Fitting a minibinder to a DUF1569 protein

How can a highly charged helical protein cover a greasy patch without stranding its own charges away from water? This site, on a DUF1569 domain-containing protein from Flavobacteriaceae, mixes aromatic and aliphatic side chains with histidines and charged groups.

The target sequence is: MPSNIFQETDYREIVLRLEELHAHNQRKWGTMNTTEMLKHCSKQLELALGKIEQNGVEGSFVMRTSFGKWIGLYGLPWFRGLSTPEKMNVKKSNDEIASFAIEKSLLLSLLKEVLENRSLNPHPFFGSLSQKDWGRLIWKHLDHHLRQFNG

The starting 94-residue binder is: MKYSDFSKKDKKGYKKDLKKIKGDVSKFDKDELEDFFDFVADNLDKKKLKKFKKYKKAFKKFLKKDMKDAEDDADDIIEFLDMLQDFAEKRLFQ

Modelled complex:
Amino acid sequence: MPSNIFQETDYREIVLRLEELHAHNQRKWGTMNTTEMLKHCSKQLELALGKIEQNGVEGSFVMRTSFGKWIGLYGLPWFRGLSTPEKMNVKKSNDEIASFAIEKSLLLSLLKEVLENRSLNPHPFFGSLSQKDWGRLIWKHLDHHLRQFNG
Amino acid sequence: MKYSDFSKKDKKGYKKDLKKIKGDVSKFDKDELEDFFDFVADNLDKKKLKKFKKYKKAFKKFLKKDMKDAEDDADDIIEFLDMLQDFAEKRLFQ
Repeated sequence: MPSNIFQETDYREIVLRLEELHAHNQRKWGTMNTTEMLKHCSKQLELALGKIEQNGVEGSFVMRTSFGKWIGLYGLPWFRGLSTPEKMNVKKSNDEIASFAIEKSLLLSLLKEVLENRSLNPHPFFGSLSQKDWGRLIWKHLDHHLRQFNG
Repeated sequence: MKYSDFSKKDKKGYKKDLKKIKGDVSKFDKDELEDFFDFVADNLDKKKLKKFKKYKKAFKKFLKKDMKDAEDDADDIIEFLDMLQDFAEKRLFQ
């Protein structure tokens, strides 16, 4: 079964990885610092919970098809052992450590709120998602950004 | 990274993963597949589009043929899947 945030063991794994994350973990790719990454992840959860507005429909009709959702959500597992990261711009972050702790606490709180909510909003790109597909997306997004910082 | 550089373990994993992908992809509507491929193509510049068409041809051949020949086209099949996944990931992680 693909990992899913609504599965207890998968949720606990993500929480442990988040709790062990330090503000100065080495970034493997991208341009965000750790605090910005946590805020970015929180925004996806706020979208799912309806706490912030959605942009208009960005994805085409084809991304809302069963194949479009499959390739976006489930296609990646076959590459895990072979993935070659894009060239990473290694950027050291000397961010505000107090801001990091606040953002981590916020993200953990939003994640718990998502687990308690049965009715999540449509995704701005994929449209209406089942709870199973939302759980897959949330796990995959968090895993991606935790790996970005060796978490 | 070229398929010829893969370890024996990685080649075995690649073949196993491709077999699963072929099975999964065969369950989708062909018109939906082509619509998705066309959507990706519409978002590529001319140089990338030429490569995409070559890689797509290798992938479609793989879907029709036995796995025995997948290694001959491995680099093109891998590149096609990488382009599709890169496209999808950029929209997933916005």

All structures here are computer models, and every effect on binding is predicted from them rather than measured. Each trial makes replacements in the incumbent, the best design so far, and is judged against it.

Q: Say whether Q85→S/L92→M raises predicted binding.

A: It doesn't; it lowers it. In the binder's fourth helix, Q85 rests on target L76, and L92 on target L73, F126 and L137. Serine shortens one side chain and methionine makes the other more flexible, but the variant cannot be placed reliably, so the cause is uncertain.

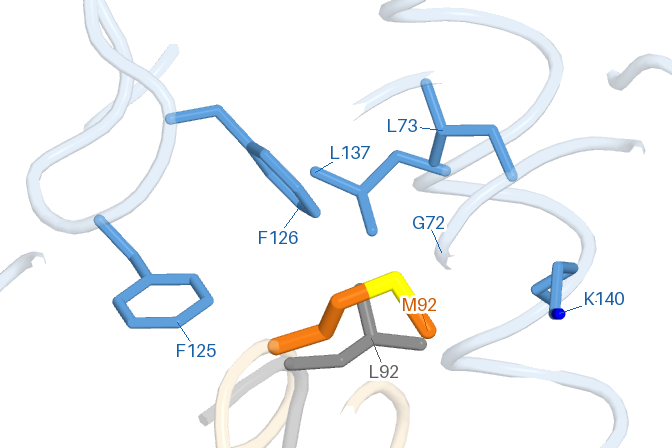
L92→M near target L73, F126 and L137, with the old side chain gray, the new one orange and target residues blue. Only one of the repeated predictions is pictured each time, with dashes for its possible hydrogen bonds; the text counts only contacts that most of the models share.

Q: Is predicted binding diminished in the E32→K/L92→Y variant?

A: Yes, diminished. E32, in the binder's second helix, touches target T65 and hydrogen-bonds to target S66. Lysine cannot accept such a bond, and tyrosine may crowd the leucine's niche. No dependable model settles which matters.

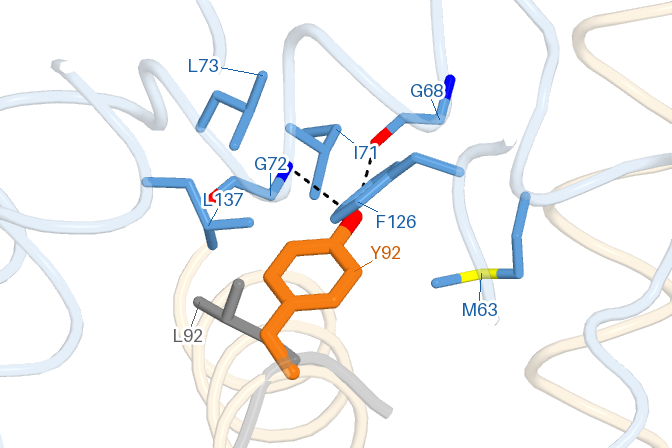
L92→Y among target L73, F126 and L137.

Q: If you tried D10→V/D17→V, what outcome for binding would you anticipate?

A: A predicted decline, with no settled binding position. Both aspartates lie in the binder's first helix, where D17 meets target W78 and D10 has no steady partner. Valine is greasier but favors helices poorly, which may count against it.

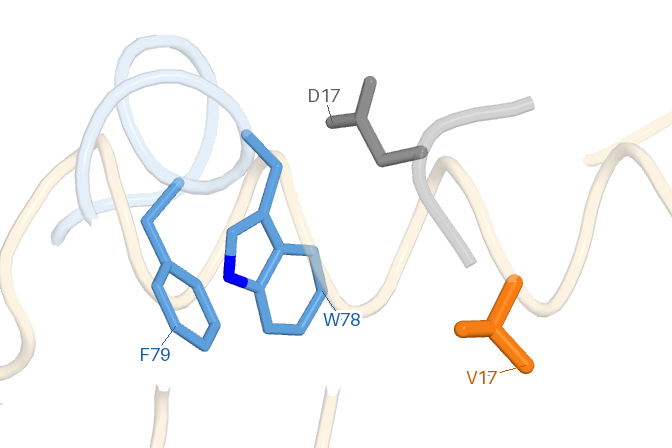
D17→V, overlaid on the incumbent's pose, near target W78 and F79.

Q: Does M1→A/F39→W raise predicted binding?

A: It doesn't; it lowers it. The binder's M1 makes no lasting contact, while its second-helix F39 lies against target S60, V62 and M63. Tryptophan may be too large there, though the variant's placement is too uncertain to tell.

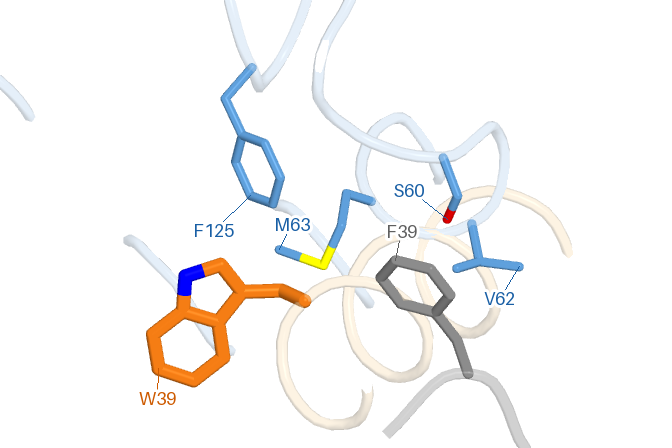
F39→W, overlaid on the incumbent's pose, beside target S60, V62 and M63.

Q: Is predicted binding diminished with F36→H/D86→Y?

A: Yes, diminished, and the complex is poorly defined. F36, in the binder's second helix, nestles among target M63, F67, G68 and I71, whereas its D86 has no steady partner. Polar histidine plausibly suits that oily patch less well.

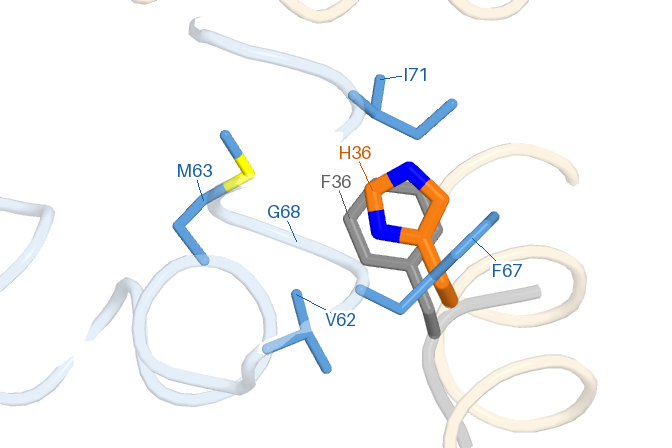
F36→H among target M63, F67 and I71.

Q: What would you anticipate for binding from F28→L/I78→G?

A: A predicted improvement, making this the incumbent. The binder's loop residue 28 trades target S66, F67 and W70 for T65. In the fourth helix, glycine only grazes target F79, against which isoleucine sat. The binder shifts, bringing its F6 onto target W78 and F79 and its D10 onto W78, while some older contacts lapse. Smaller side chains may permit this new seating.

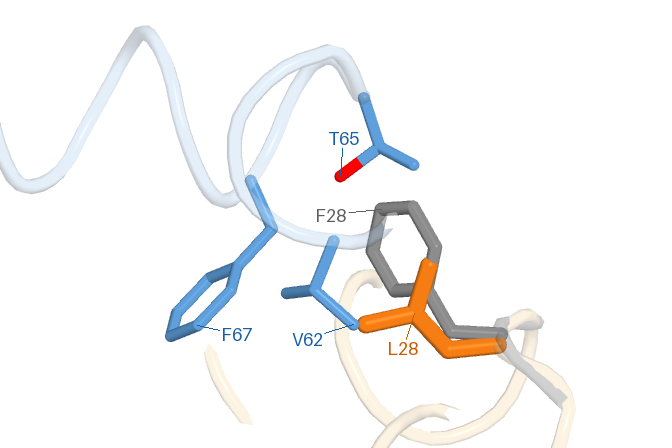
F28→L, with the old binder overlaid on the new pose, near target V62, T65 and F67.

Q: Say whether D10→S/I21→R raises predicted binding.

A: It doesn't; it lowers it sharply. In the binder's first helix, D10 touches target W78, and I21 touches target W70 and L76. Arginine brings charge to a nonpolar spot, but without a trustworthy model neither replacement can be blamed.

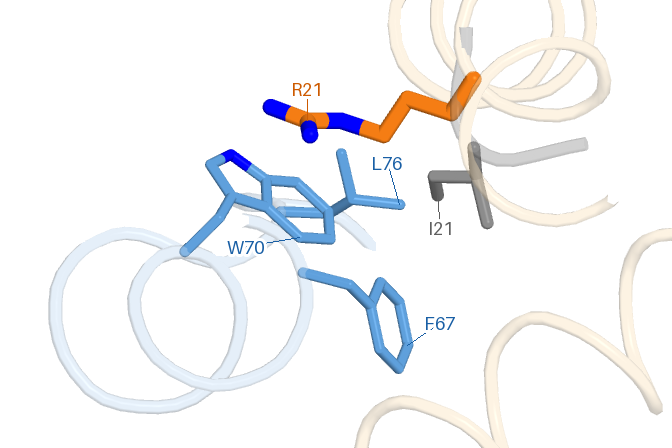
I21→R, overlaid on the incumbent's pose, near target W70 and L76.

Q: Is predicted binding diminished in the F6→N/L28→V/D86→E variant?

A: Yes, greatly, and no clear pose emerges. The binder's loop residues F6 and L28 cover target W78/F79 and T65 respectively, while its D86 only skims the target. Losing the aromatic ring is a plausible cause, though it is not tested alone.

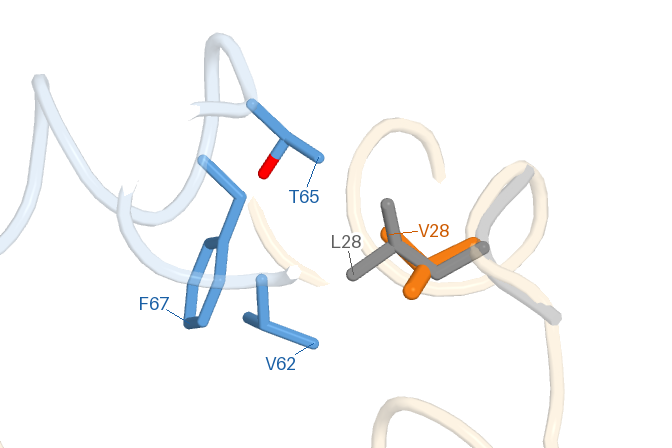
L28→V, overlaid on the incumbent's pose, near target V62, T65 and F67.

Q: If you tried G13→D/K30→E/G78→I, what would you anticipate for binding?

A: Essentially no predicted change, so the incumbent stays. Binder position 13 still brushes target W78, and position 30 remains unengaged. The restored isoleucine reaches target W78 and L82, but the binder's Y14 loses target F79 and its I21 loses target L76. These changes may cancel, and glycine at 78 seems dispensable.

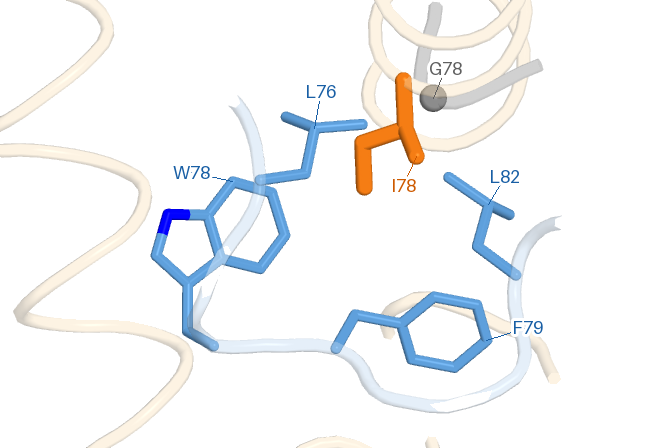
G78→I beside target W78, F79 and L82.

Q: Does Y14→F/E32→I/L92→K raise predicted binding?

A: It doesn't; it lowers it steeply, leaving no credible pose. The binder's Y14 lies on target W78 and F79, its E32 on target F61, and its L92 on target F126, L137 and K140. A lysine at 92 could be repelled by K140, although the other replacements may contribute.

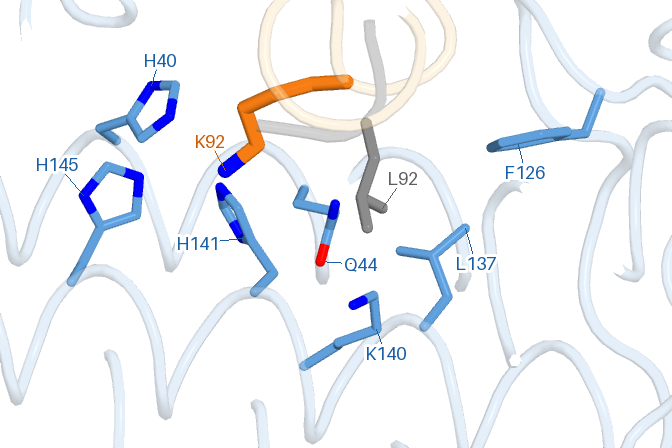
L92→K, overlaid on the incumbent's pose, near target F126, L137 and K140.

Q: Is predicted binding diminished with I21→M/L84→F/Q85→Y?

A: Yes, severely. The binder's I21 contacts target W70 and L76, its L84 grazes target F67 and I71, and its Q85 meets target I71 and R80. Adjacent new rings may overfill the fourth helix's face, but the model is too unsure to show it.

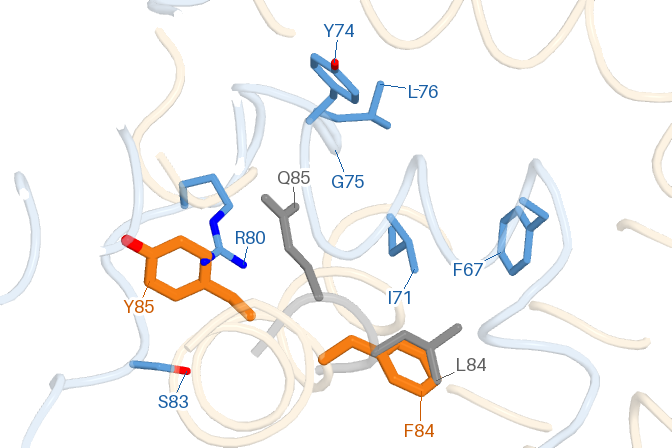
Q85→Y/L84→F, overlaid on the incumbent's pose, near target F67, I71 and R80.

Q: What would you anticipate for binding from I21→R/F39→E/D82→F?

A: A large predicted improvement, and all three replacements carry forward. Binder residue 21 keeps target W70 but releases L76, which the binder's Y14 and L81 pick up. Residue 39 leaves target E58 and skims S60. The binder's F82 finds no steady partner, and salt bridges from its D82 and E89 to target R80 disappear. These contacts hardly explain the gain. Since I21→R also appears in an earlier losing variant, its companions seem to matter.

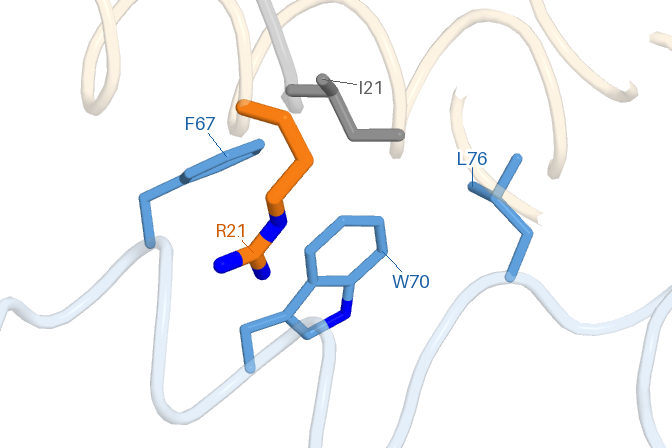
I21→R near target F67, W70 and L76.

Q: Say whether L92→E/Q94→Y raises predicted binding.

A: It doesn't; it lowers it greatly. The binder's E92 keeps target L137 and gains a salt bridge to K140 and a backbone hydrogen bond to Q44, but loses F126. Its terminal residue moves from target M88 to F125, and the pose shifts. The polar bonds may not repay the lost nonpolar packing.

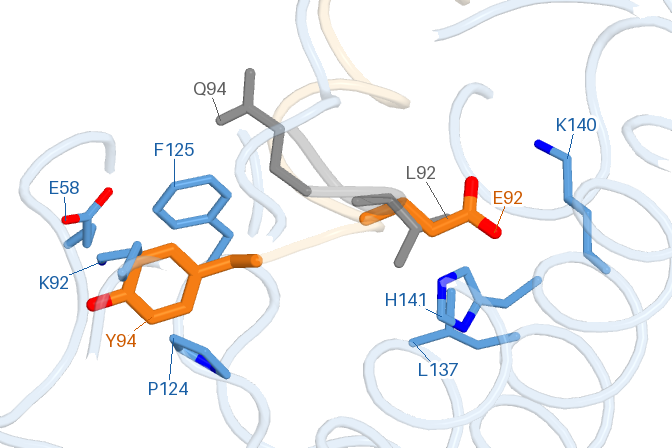
L92→E/Q94→Y near target F125, L137 and K140.

Q: Is predicted binding diminished in the D10→S/G13→D/K90→L variant?

A: No; it is enhanced, and this becomes the incumbent. Binder positions 10 and 13, previously unengaged, both settle against target W78. Fourth-helix L90 gives up lysine's salt bridge to target E86 and only grazes M88. Elsewhere, the binder's E39 hydrogen-bonds to target S60, and its F82 and D86 engage target R80, the latter by a salt bridge. Fuller enclosure of W78 may help, but the credit cannot be divided.

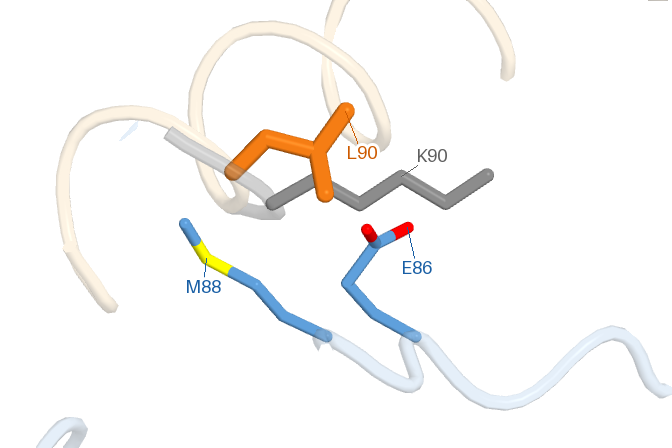
K90→L beside target E86 and M88.

Q: If you tried D35→E/R91→H, what would you anticipate for binding?

A: Essentially no predicted change, and the incumbent remains. Second-helix residue 35 loses a faint touch on target S60, while fourth-helix residue 91 keeps target F125 but lets go of M63. The binder's E39 and D86 lose their polar bonds, perhaps offset by its Y14 reaching target F79 and its Q94 bonding to the backbone of target N89.

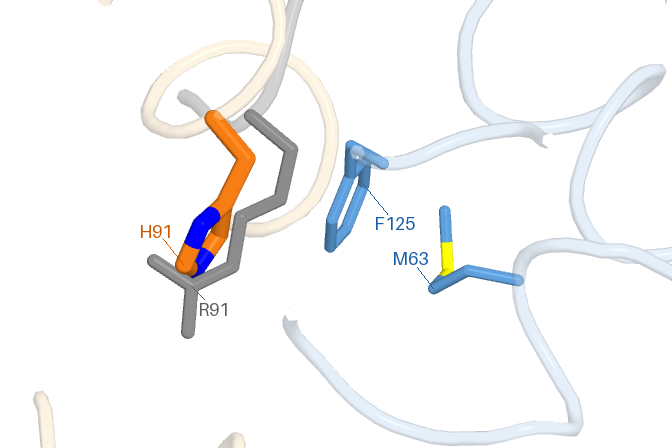
R91→H near target M63 and F125.

Q: Does R21→Q/L81→F raise predicted binding?

A: It doesn't; it lowers it. Binder residue 21 stays on target W70, and fourth-helix residue 81 spreads from target L76 onto F67, W70 and I71. Yet the pose shifts, parting the binder's D86, A88 and R91 from target R80, I71 and M63 respectively. The larger ring may wedge that helix away.

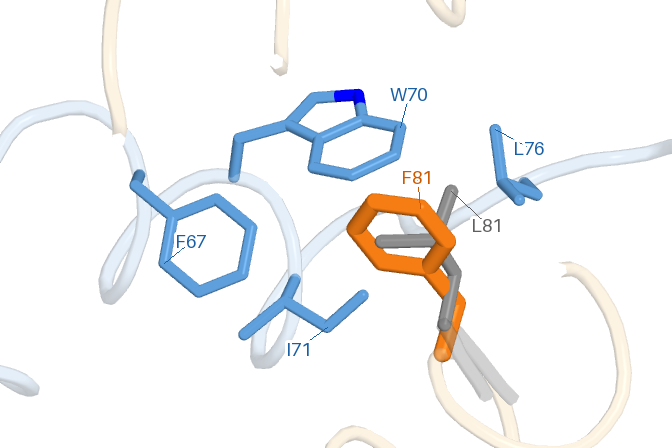
L81→F among target F67, W70, I71 and L76.

The best design overall carries D10→S/G13→D/I21→R/F28→L/F39→E/I78→G/D82→F/K90→L. It is predicted to bind far better than the start, with a confidently modelled interface.

Its sequence is: MKYSDFSKKSKKDYKKDLKKRKGDVSKLDKDELEDFFDEVADNLDKKKLKKFKKYKKAFKKFLKKDMKDAEDDADDIGEFLFMLQDFAELRLFQ

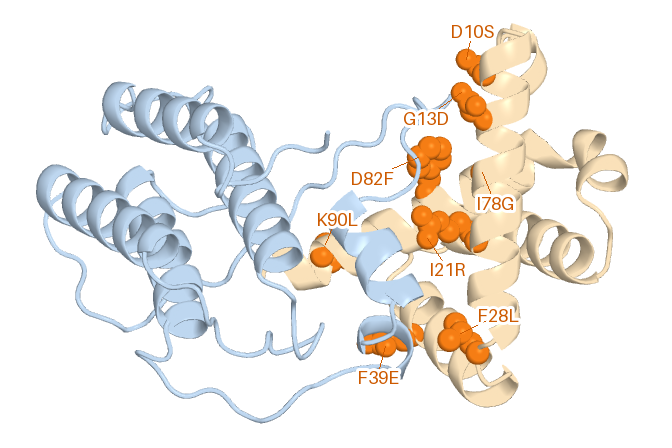
The final complex, with the target pale blue, the binder pale orange and the side chains that differ from the start as orange spheres.

The predictions favor a binder that surrounds target W78 with aromatics at 6 and 14 and small polar residues at 10, 13 and 17. They favor leucine at 28 and phenylalanine at 36 over the target's nonpolar stretch from V62 to F67. The long side chain of binder R21 lies on target W70, while its E39, D86 and E89 supply polar links to target S60, R80 and K140.

Along the fourth helix, the preferred design keeps leucines at 81 and 84 against target L76 and F67, leucine at 92 against target F126 and L137, and phenylalanine at 93 against target H141 and H144. The models discourage charge at 92, polar replacements at 6 and 36, and larger rings at 39, 81, 84 and 85. Every trial combines replacements, so these preferences remain inferences, and extra local contacts are worth little if the binder loses its seating elsewhere.